A glycine at the start of a loop, just past a run of acidic residues in a helix, is the most distinctive residue of this site: with no side chain, it leaves the target's backbone open to a partner. The target is a C_GCAxxG_C_C family protein from Bacillota, possibly one domain of it, and the binder is a 126-residue nanobody. Everything said here about structures and binding comes from computed predictions, not measurements.

Target sequence: MGLSQKKEPEEEDMLRDNVKKYYLEQDYNCAETILRCIDEEYGIGLTEDDFKLVSAFGGGMGCGSSCGALCGAMAALGRLTVNTRAHATDGFKDTCADLVEAFRNKLGNTDCSELVKVYKKDDVRCLETVCLAADVFEEFYKKNVTK

Starting binder sequence: QVQLVESGGGLVQAGGSLRLSCAASGRTSDLLAVGWFRQAQGKEREFVATILMSDGKTYYTNSVKGRFTISRDDATNTVYLQMNSLKPEDTAIYYCAAVSDPKVLSFKVPEQYDYWGQGTQVTVSS

Backbone model:
Amino acid sequence: MGLSQKKEPEEEDMLRDNVKKYYLEQDYNCAETILRCIDEEYGIGLTEDDFKLVSAFGGGMGCGSSCGALCGAMAALGRLTVNTRAHATDGFKDTCADLVEAFRNKLGNTDCSELVKVYKKDDVRCLETVCLAADVFEEFYKKNVTK
Amino acid sequence: QVQLVESGGGLVQAGGSLRLSCAASGRTSDLLAVGWFRQAQGKEREFVATILMSDGKTYYTNSVKGRFTISRDDATNTVYLQMNSLKPEDTAIYYCAAVSDPKVLSFKVPEQYDYWGQGTQVTVSS
Repeated sequence: MGLSQKKEPEEEDMLRDNVKKYYLEQDYNCAETILRCIDEEYGIGLTEDDFKLVSAFGGGMGCGSSCGALCGAMAALGRLTVNTRAHATDGFKDTCADLVEAFRNKLGNTDCSELVKVYKKDDVRCLETVCLAADVFEEFYKKNVTK
Repeated sequence: QVQLVESGGGLVQAGGSLRLSCAASGRTSDLLAVGWFRQAQGKEREFVATILMSDGKTYYTNSVKGRFTISRDDATNTVYLQMNSLKPEDTAIYYCAAVSDPKVLSFKVPEQYDYWGQGTQVTVSS
């Protein structure tokens, strides 16, 4: 068997494939990381200044509140679905709630302070949380945005 | 209105290079993005690369990253696709596409683009 270099099928083009690059290698926080992954994969047209809008969500907004990866994903959802403003976008509140519920179902909680108890590792910090958030967004996007 | 004319296609051996050009004419000052799509025989049109006019941000499909470079020349209203290390899998008709009024869609999907060229054939022989 030719196992000299393993390459797992289907993972090469997954949204999570770039999480390590941004999170660990380029030292972006979880919110910045997920938004950069989404922009690179789905081409949603974000500038370098746009990414700064989510920087404050890292570390649960600095106090263990809502997960920064979830908040970054929510920012991407807004960019992908709101043409003029939220209140002119049919079903937008429900779509937002559905994404948050998908995140909660997959990860078990939306709060950074609780997620770190389950997923944080000393060497890679919250890498797994961000990867799982990317998986949630990718599945959600395929079902709810591109239909 | 905007018209797009591709050129630079042709036959090349694997490992070779080509540069495609997309010359834009008409009302080009309002263009927000110009990109390249390709369609191999029997397949659907797929995204290759796009450049945003506001700040030069680029997007690439994964299979061309590191080999293809999209660029622009504002003086001539021309967008280029430099294709290096070409593979037989890159064989396709290459289409230039542009948009002046973007939708809430990915810049990687054809539906985002309103203007299309006629296409130029690229054939990579083994």

Numbering runs sequentially along each chain, without an antibody scheme. The glycine is the target's G43, and the binder's CDR3 lies along it with S106, F107 and K108. From CDR2, K57 and Y59 meet the target's D39, while framework K65 forms a salt bridge with the target's E40.

The first step changes V to L at position 104, in CDR3, and the complex is predicted to stay about as stable as before. Valine touches the target's N83; the longer leucine also reaches T81 and V82, and the binder's D55 comes against the target's T47. The extra contact brings no clear benefit, so valine stays.

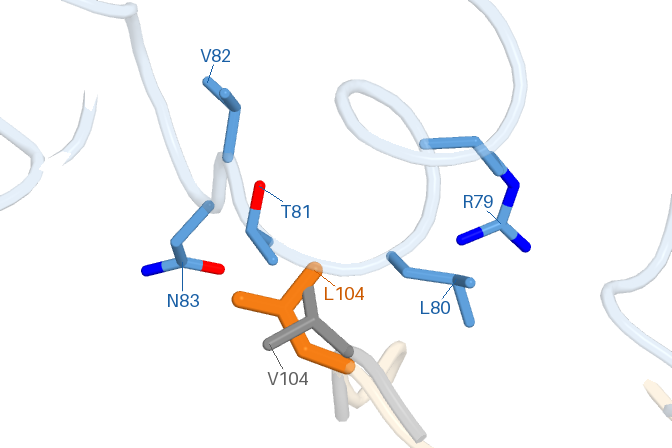
V to L at position 104 near the target's T81, V82 and N83, with the old side chain gray, the new one orange and target residues blue. These views use one predicted model apiece and draw its polar contacts as dashes; the text goes by what most predictions agree on, which may be fewer bonds.

With L to W at position 52, in CDR2, the binder is predicted to bind far less tightly. Leucine rests against the target's G45, whereas the tryptophan variant has no reliable placement on the target. A bulky indole probably cannot fit where the binder comes this close to the target's backbone. Leucine is kept.

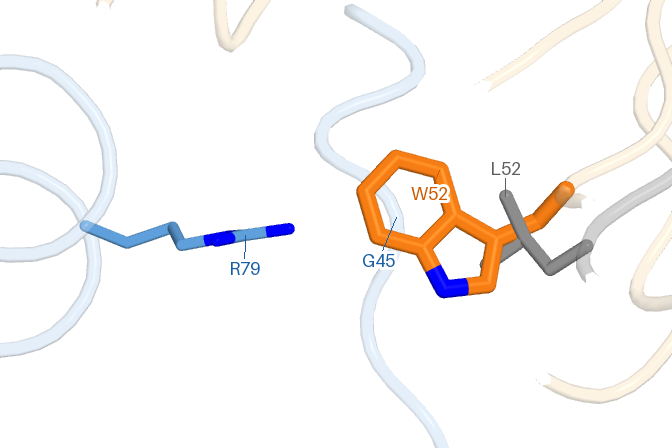
L to W at position 52, with the target's G45 and R79.

Taken on its own, K to D at position 108, in CDR3, strongly disfavors predicted binding. Lysine hydrogen-bonds to the backbone of the target's E40 and E41 and lies along E41, Y42 and G43. With aspartate, no dependable complex emerges. A short, negative side chain is plausibly a poor partner for backbone carbonyls at the acidic end of a helix.

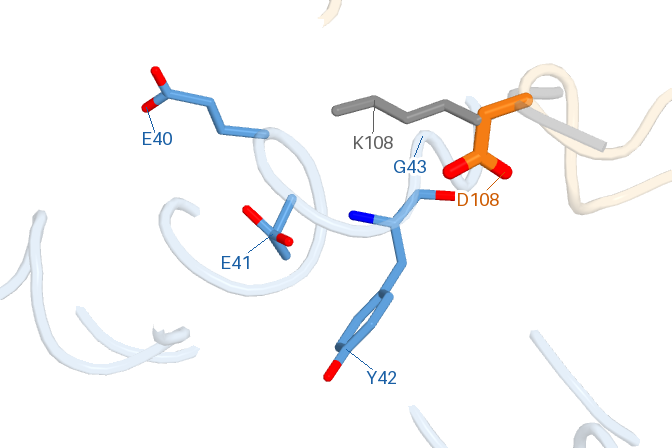
K to D at position 108, with the target's E40 through G43.

Changing K to G at position 108 also sharply diminishes predicted affinity, again leaving the binding mode uncertain. Glycine brings no negative charge, so repulsion alone cannot account for both results. The likelier common cause is the loss of lysine's reach and its bonds to the target's backbone. K108 stays.

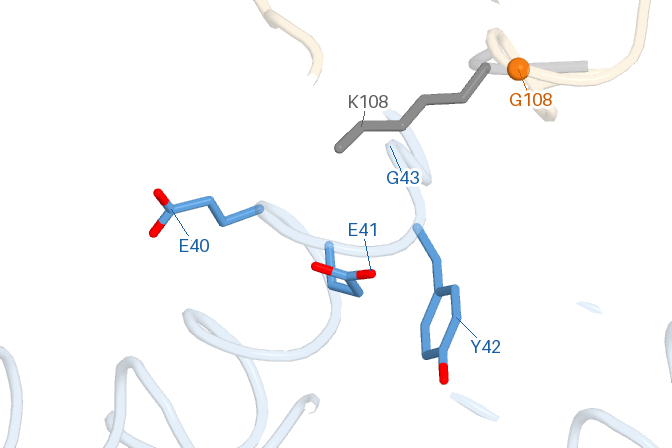
K to G at position 108, with the target's E40 through G43.

With K to L at position 103, in CDR3, the binder is expected to hold the target more firmly. Lysine has no consistent contact, and leucine only grazes the target's N83 and T84. Next door, however, the backbones of the binder's V104 and L105 gain hydrogen bonds to the target's R79. The benefit may therefore come from how the whole loop settles. This becomes the best design so far.

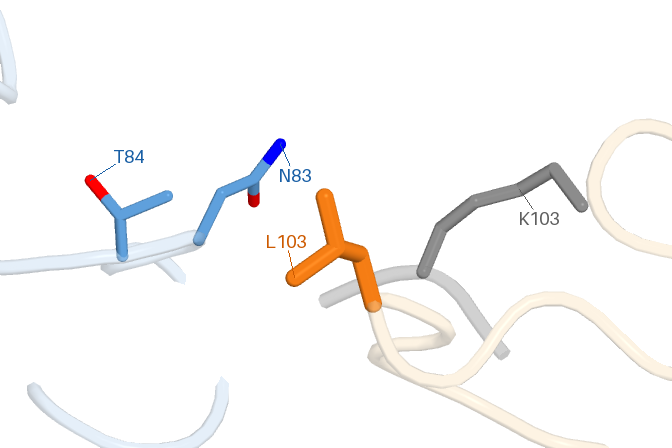
K to L at position 103, with the target's N83 and T84.

With L to K at position 105 in place, the binder is predicted to outbind the best design so far. Leucine contacts the target's L80 and T81 and bonds through its backbone to R79. Lysine keeps the L80 contact and instead hydrogen-bonds to N83 and the backbone of V82. These bonds seem to outweigh having its positive charge near R79. The mutation is carried forward alongside L103.

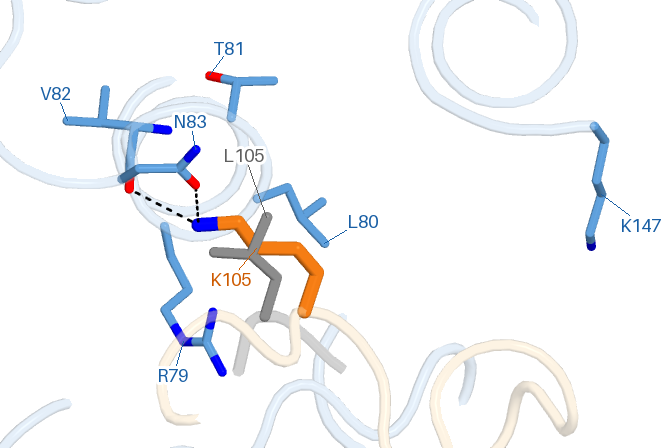
L to K at position 105, with the target's R79 through N83 and K147.

Owing to S to N at position 106, the modelled complex weakens. Both side-chain choices allow a hydrogen bond to the backbone of the target's Y42, and asparagine adds one to Y141. The contacts do not explain the decline, though the larger amide may sit less comfortably here. Serine is retained.

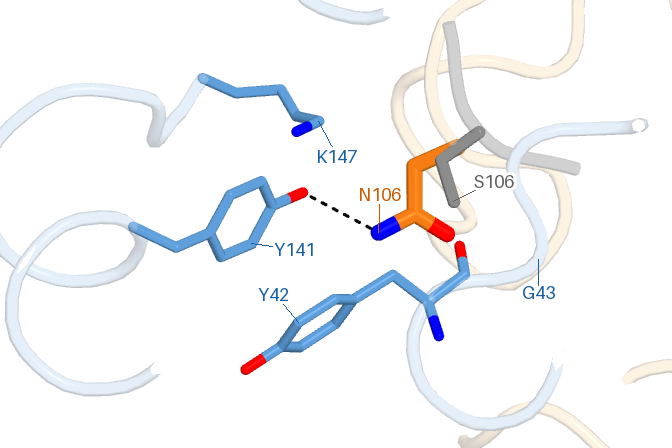
S to N at position 106, with the target's Y42, G43, Y141 and K147.

With N replacing V at position 104, predicted binding is much less tight. Valine's backbone bonds to the target's R79; asparagine bonds to R79 and the backbone of V82 and touches N83. Meanwhile the binder's L103 loses N83, and K105 moves away from L80 and R79. The new bonds apparently come at the cost of displacing the neighbors, and valine stays.

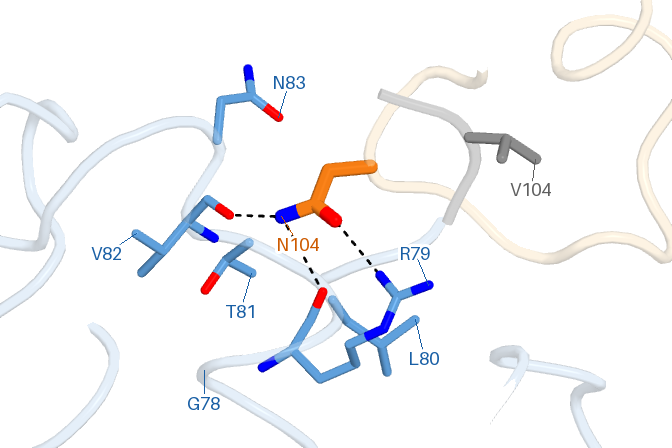
V to N at position 104, with the target's G78 through N83.

Taken on its own, K to R at position 108 disfavors binding in the prediction. Arginine keeps the charge, the bonds to the backbone of the target's E40 and E41, and the contacts with E41, Y42 and G43, so these offer no explanation. Perhaps lysine's compact amine suits the helix end better than a broad guanidinium group. Lysine remains.

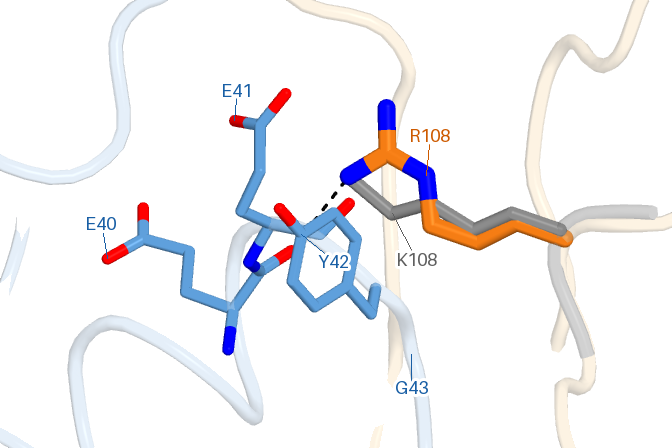
K to R at position 108, with the target's E40 through G43.

Changing F to G at position 107, in CDR3, greatly lowers the computed affinity. The backbone-to-backbone hydrogen bond with the target's G43 survives, but the ring's contact with I44 and G45 is gone. New contacts from the binder's Y59 to the target's E40, and from K105 to the backbone of R79, do not compensate. The ring seems to matter in its own right, and it is kept.

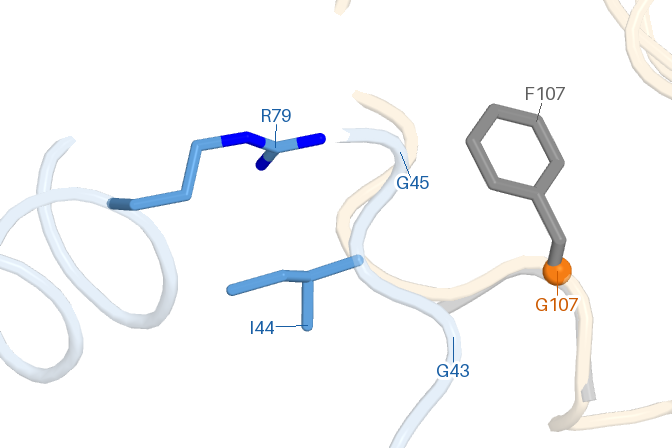
F to G at position 107, with the target's G43, I44, G45 and R79.

With K to N at position 105, the binder is expected to hold the target less firmly. Asparagine still touches the target's L80 and bonds to the backbone of R79, but lacks lysine's bonds to V82 and N83. It is probably too short to make them, and removing the positive charge near R79 does not make up the difference. K105 stays.

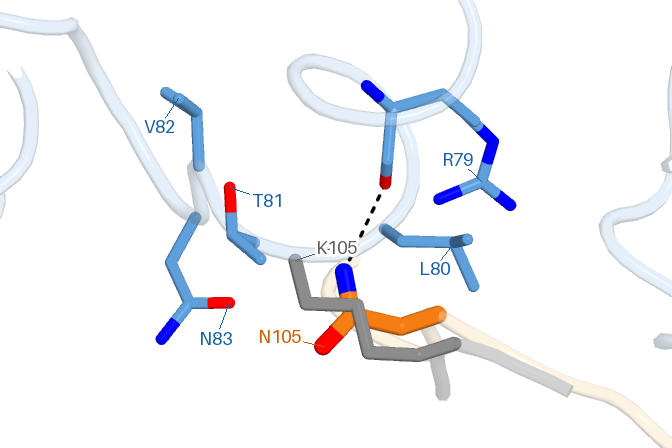
K to N at position 105, with the target's R79 through N83.

With F to Y at position 107 in place, the binder is predicted to roughly match the best design so far. Tyrosine preserves the backbone bond to the target's G43 and covers I44 and G45 as phenylalanine does. Its hydroxyl finds no new partner, so either ring appears to serve. Phenylalanine is carried on.

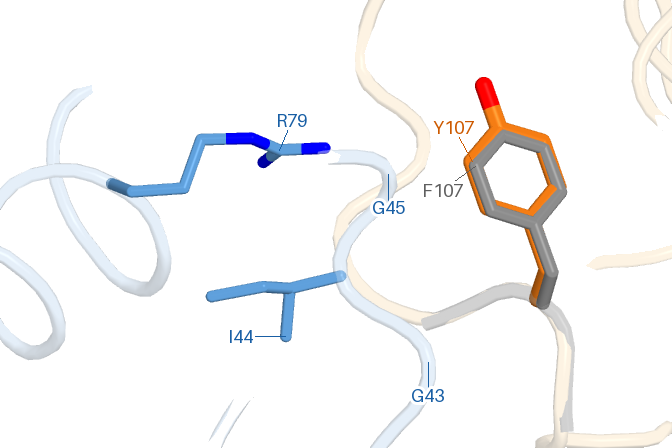
F to Y at position 107, with the target's G43, I44, G45 and R79.

Owing to F to M at position 107, the complex is predicted to weaken. Methionine keeps the backbone bond to the target's G43 but lies against that residue instead of I44 and G45, while the binder's Y59 gains a bond to the backbone of L46. Together with glycine and tyrosine, this suggests that the surface prefers a flat aromatic face to a flexible hydrophobic chain. F107 remains.

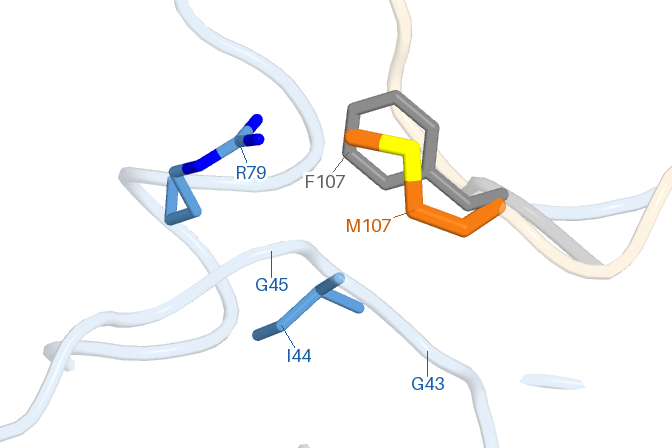
F to M at position 107, with the target's G43, I44, G45 and R79.

With V to L at position 104, now tried alongside L103 and K105, the binder is predicted to bind far less tightly. The backbone bond to the target's R79 is lost as leucine meets L80, T81 and V145. The binder's L103 leaves N83, K105 shifts onto R79 and trades its packing against L80 for a backbone bond, and S106 bonds to the target's Y141. A mutation that was neutral in the starting design now seems to disturb the loop's arrangement, so valine stays.

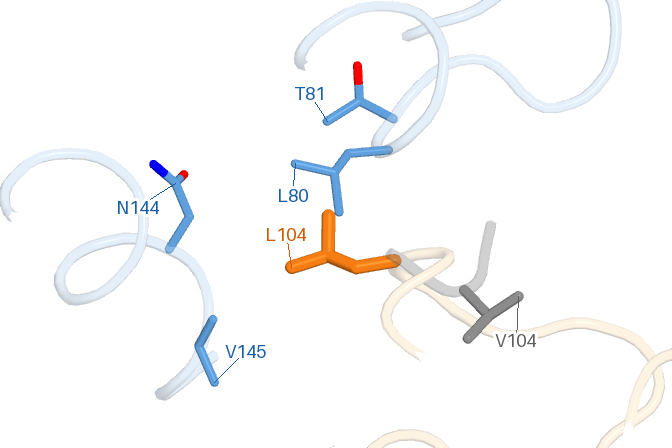
V to L at position 104, with the target's L80, T81, N144 and V145.

Taken on its own, Y to K at position 59, in CDR2, heavily disfavors predicted binding. Tyrosine hydrogen-bonds to the target's D39 and the backbone of G45, and lies over D39, G43 and G45. The lysine variant yields no trustworthy docking arrangement. Although lysine could pair with D39, it presumably cannot replace a ring that both covers the glycines and positions a hydroxyl. Tyrosine is kept.

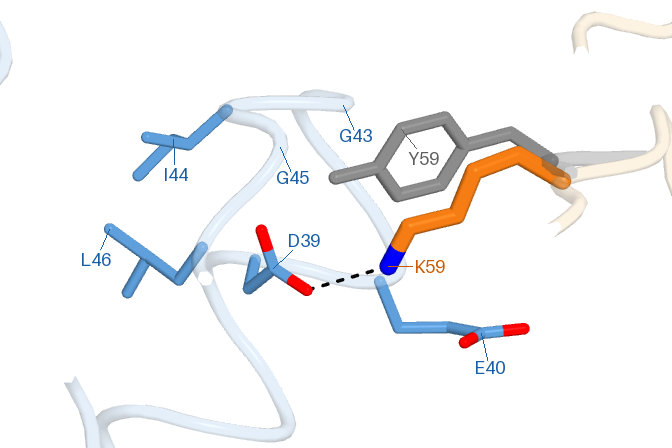
Y to K at position 59, with the target's D39, E40 and G43 through L46.

Changing K to E at position 105 steeply reduces the expected affinity. Lysine's contacts with the target's L80, V82 and N83 vanish, and glutamate only brushes G43 and I44, forming no salt bridge with R79. The binder's L103 and V104 lose their hold on N83 and R79, although Y59 gains contact with the target's E40. A likely reason is that glutamate cannot donate lysine's hydrogen bonds and the loop shifts. Lysine stays.

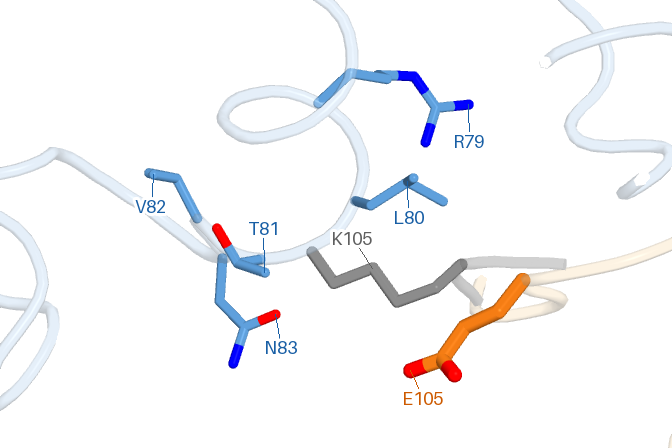
K to E at position 105, with the target's R79 through N83.

With V to A at position 99, in CDR3, the modelled binder holds the target about as firmly. Neither residue makes a lasting contact with the target, which is consistent with the lack of effect. Valine is retained.

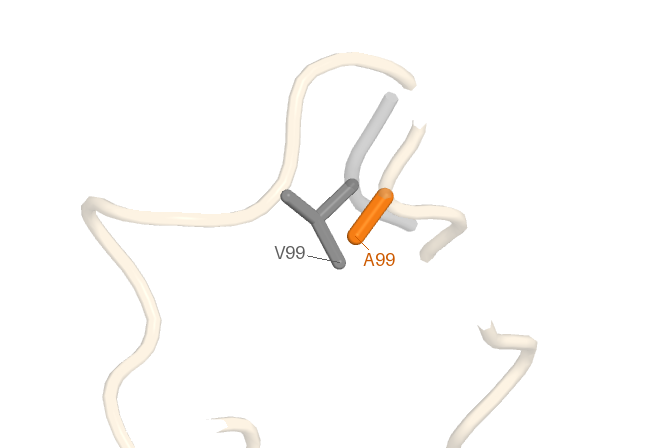
V to A at position 99, with no target residue close enough to be drawn.

The best design overall carries K to L at position 103 and L to K at position 105. It is predicted to bind far better than the starting design, and its interface is modelled with confidence.

Final binder sequence: QVQLVESGGGLVQAGGSLRLSCAASGRTSDLLAVGWFRQAQGKEREFVATILMSDGKTYYTNSVKGRFTISRDDATNTVYLQMNSLKPEDTAIYYCAAVSDPLVKSFKVPEQYDYWGQGTQVTVSS

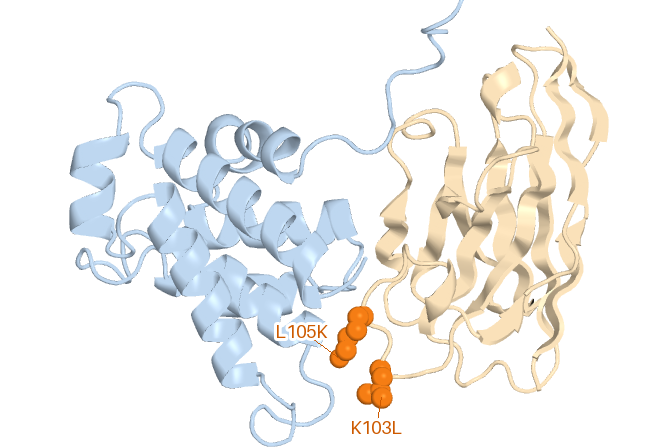
The whole final complex, with the target pale blue, the binder pale orange and the side chains that differ from the start as orange spheres.

The predictions favor a binder that fits closely against the target's exposed backbone from E40 to G45. That calls for lysine at binder position 108 to meet the helix end, phenylalanine or tyrosine at 107 over I44 and G45, tyrosine at 59 beside D39 and the glycines, and a small serine at 106. The binder's K57 and K65 form salt bridges with the target's D39 and E40, though neither is varied here. Against the target's R79 to N83, the predictions favor leucine at 103, a compact valine at 104 and the long hydrogen-bond donor lysine at 105.

They argue against acidic residues at 105 or 108, removing the rings at 59 or 107, tryptophan at 52, and leucine or asparagine at 104 once L103 and K105 are present. Even arginine falls short of lysine at 108. Added contacts are not enough to improve predicted binding, especially when they pull neighboring residues out of place.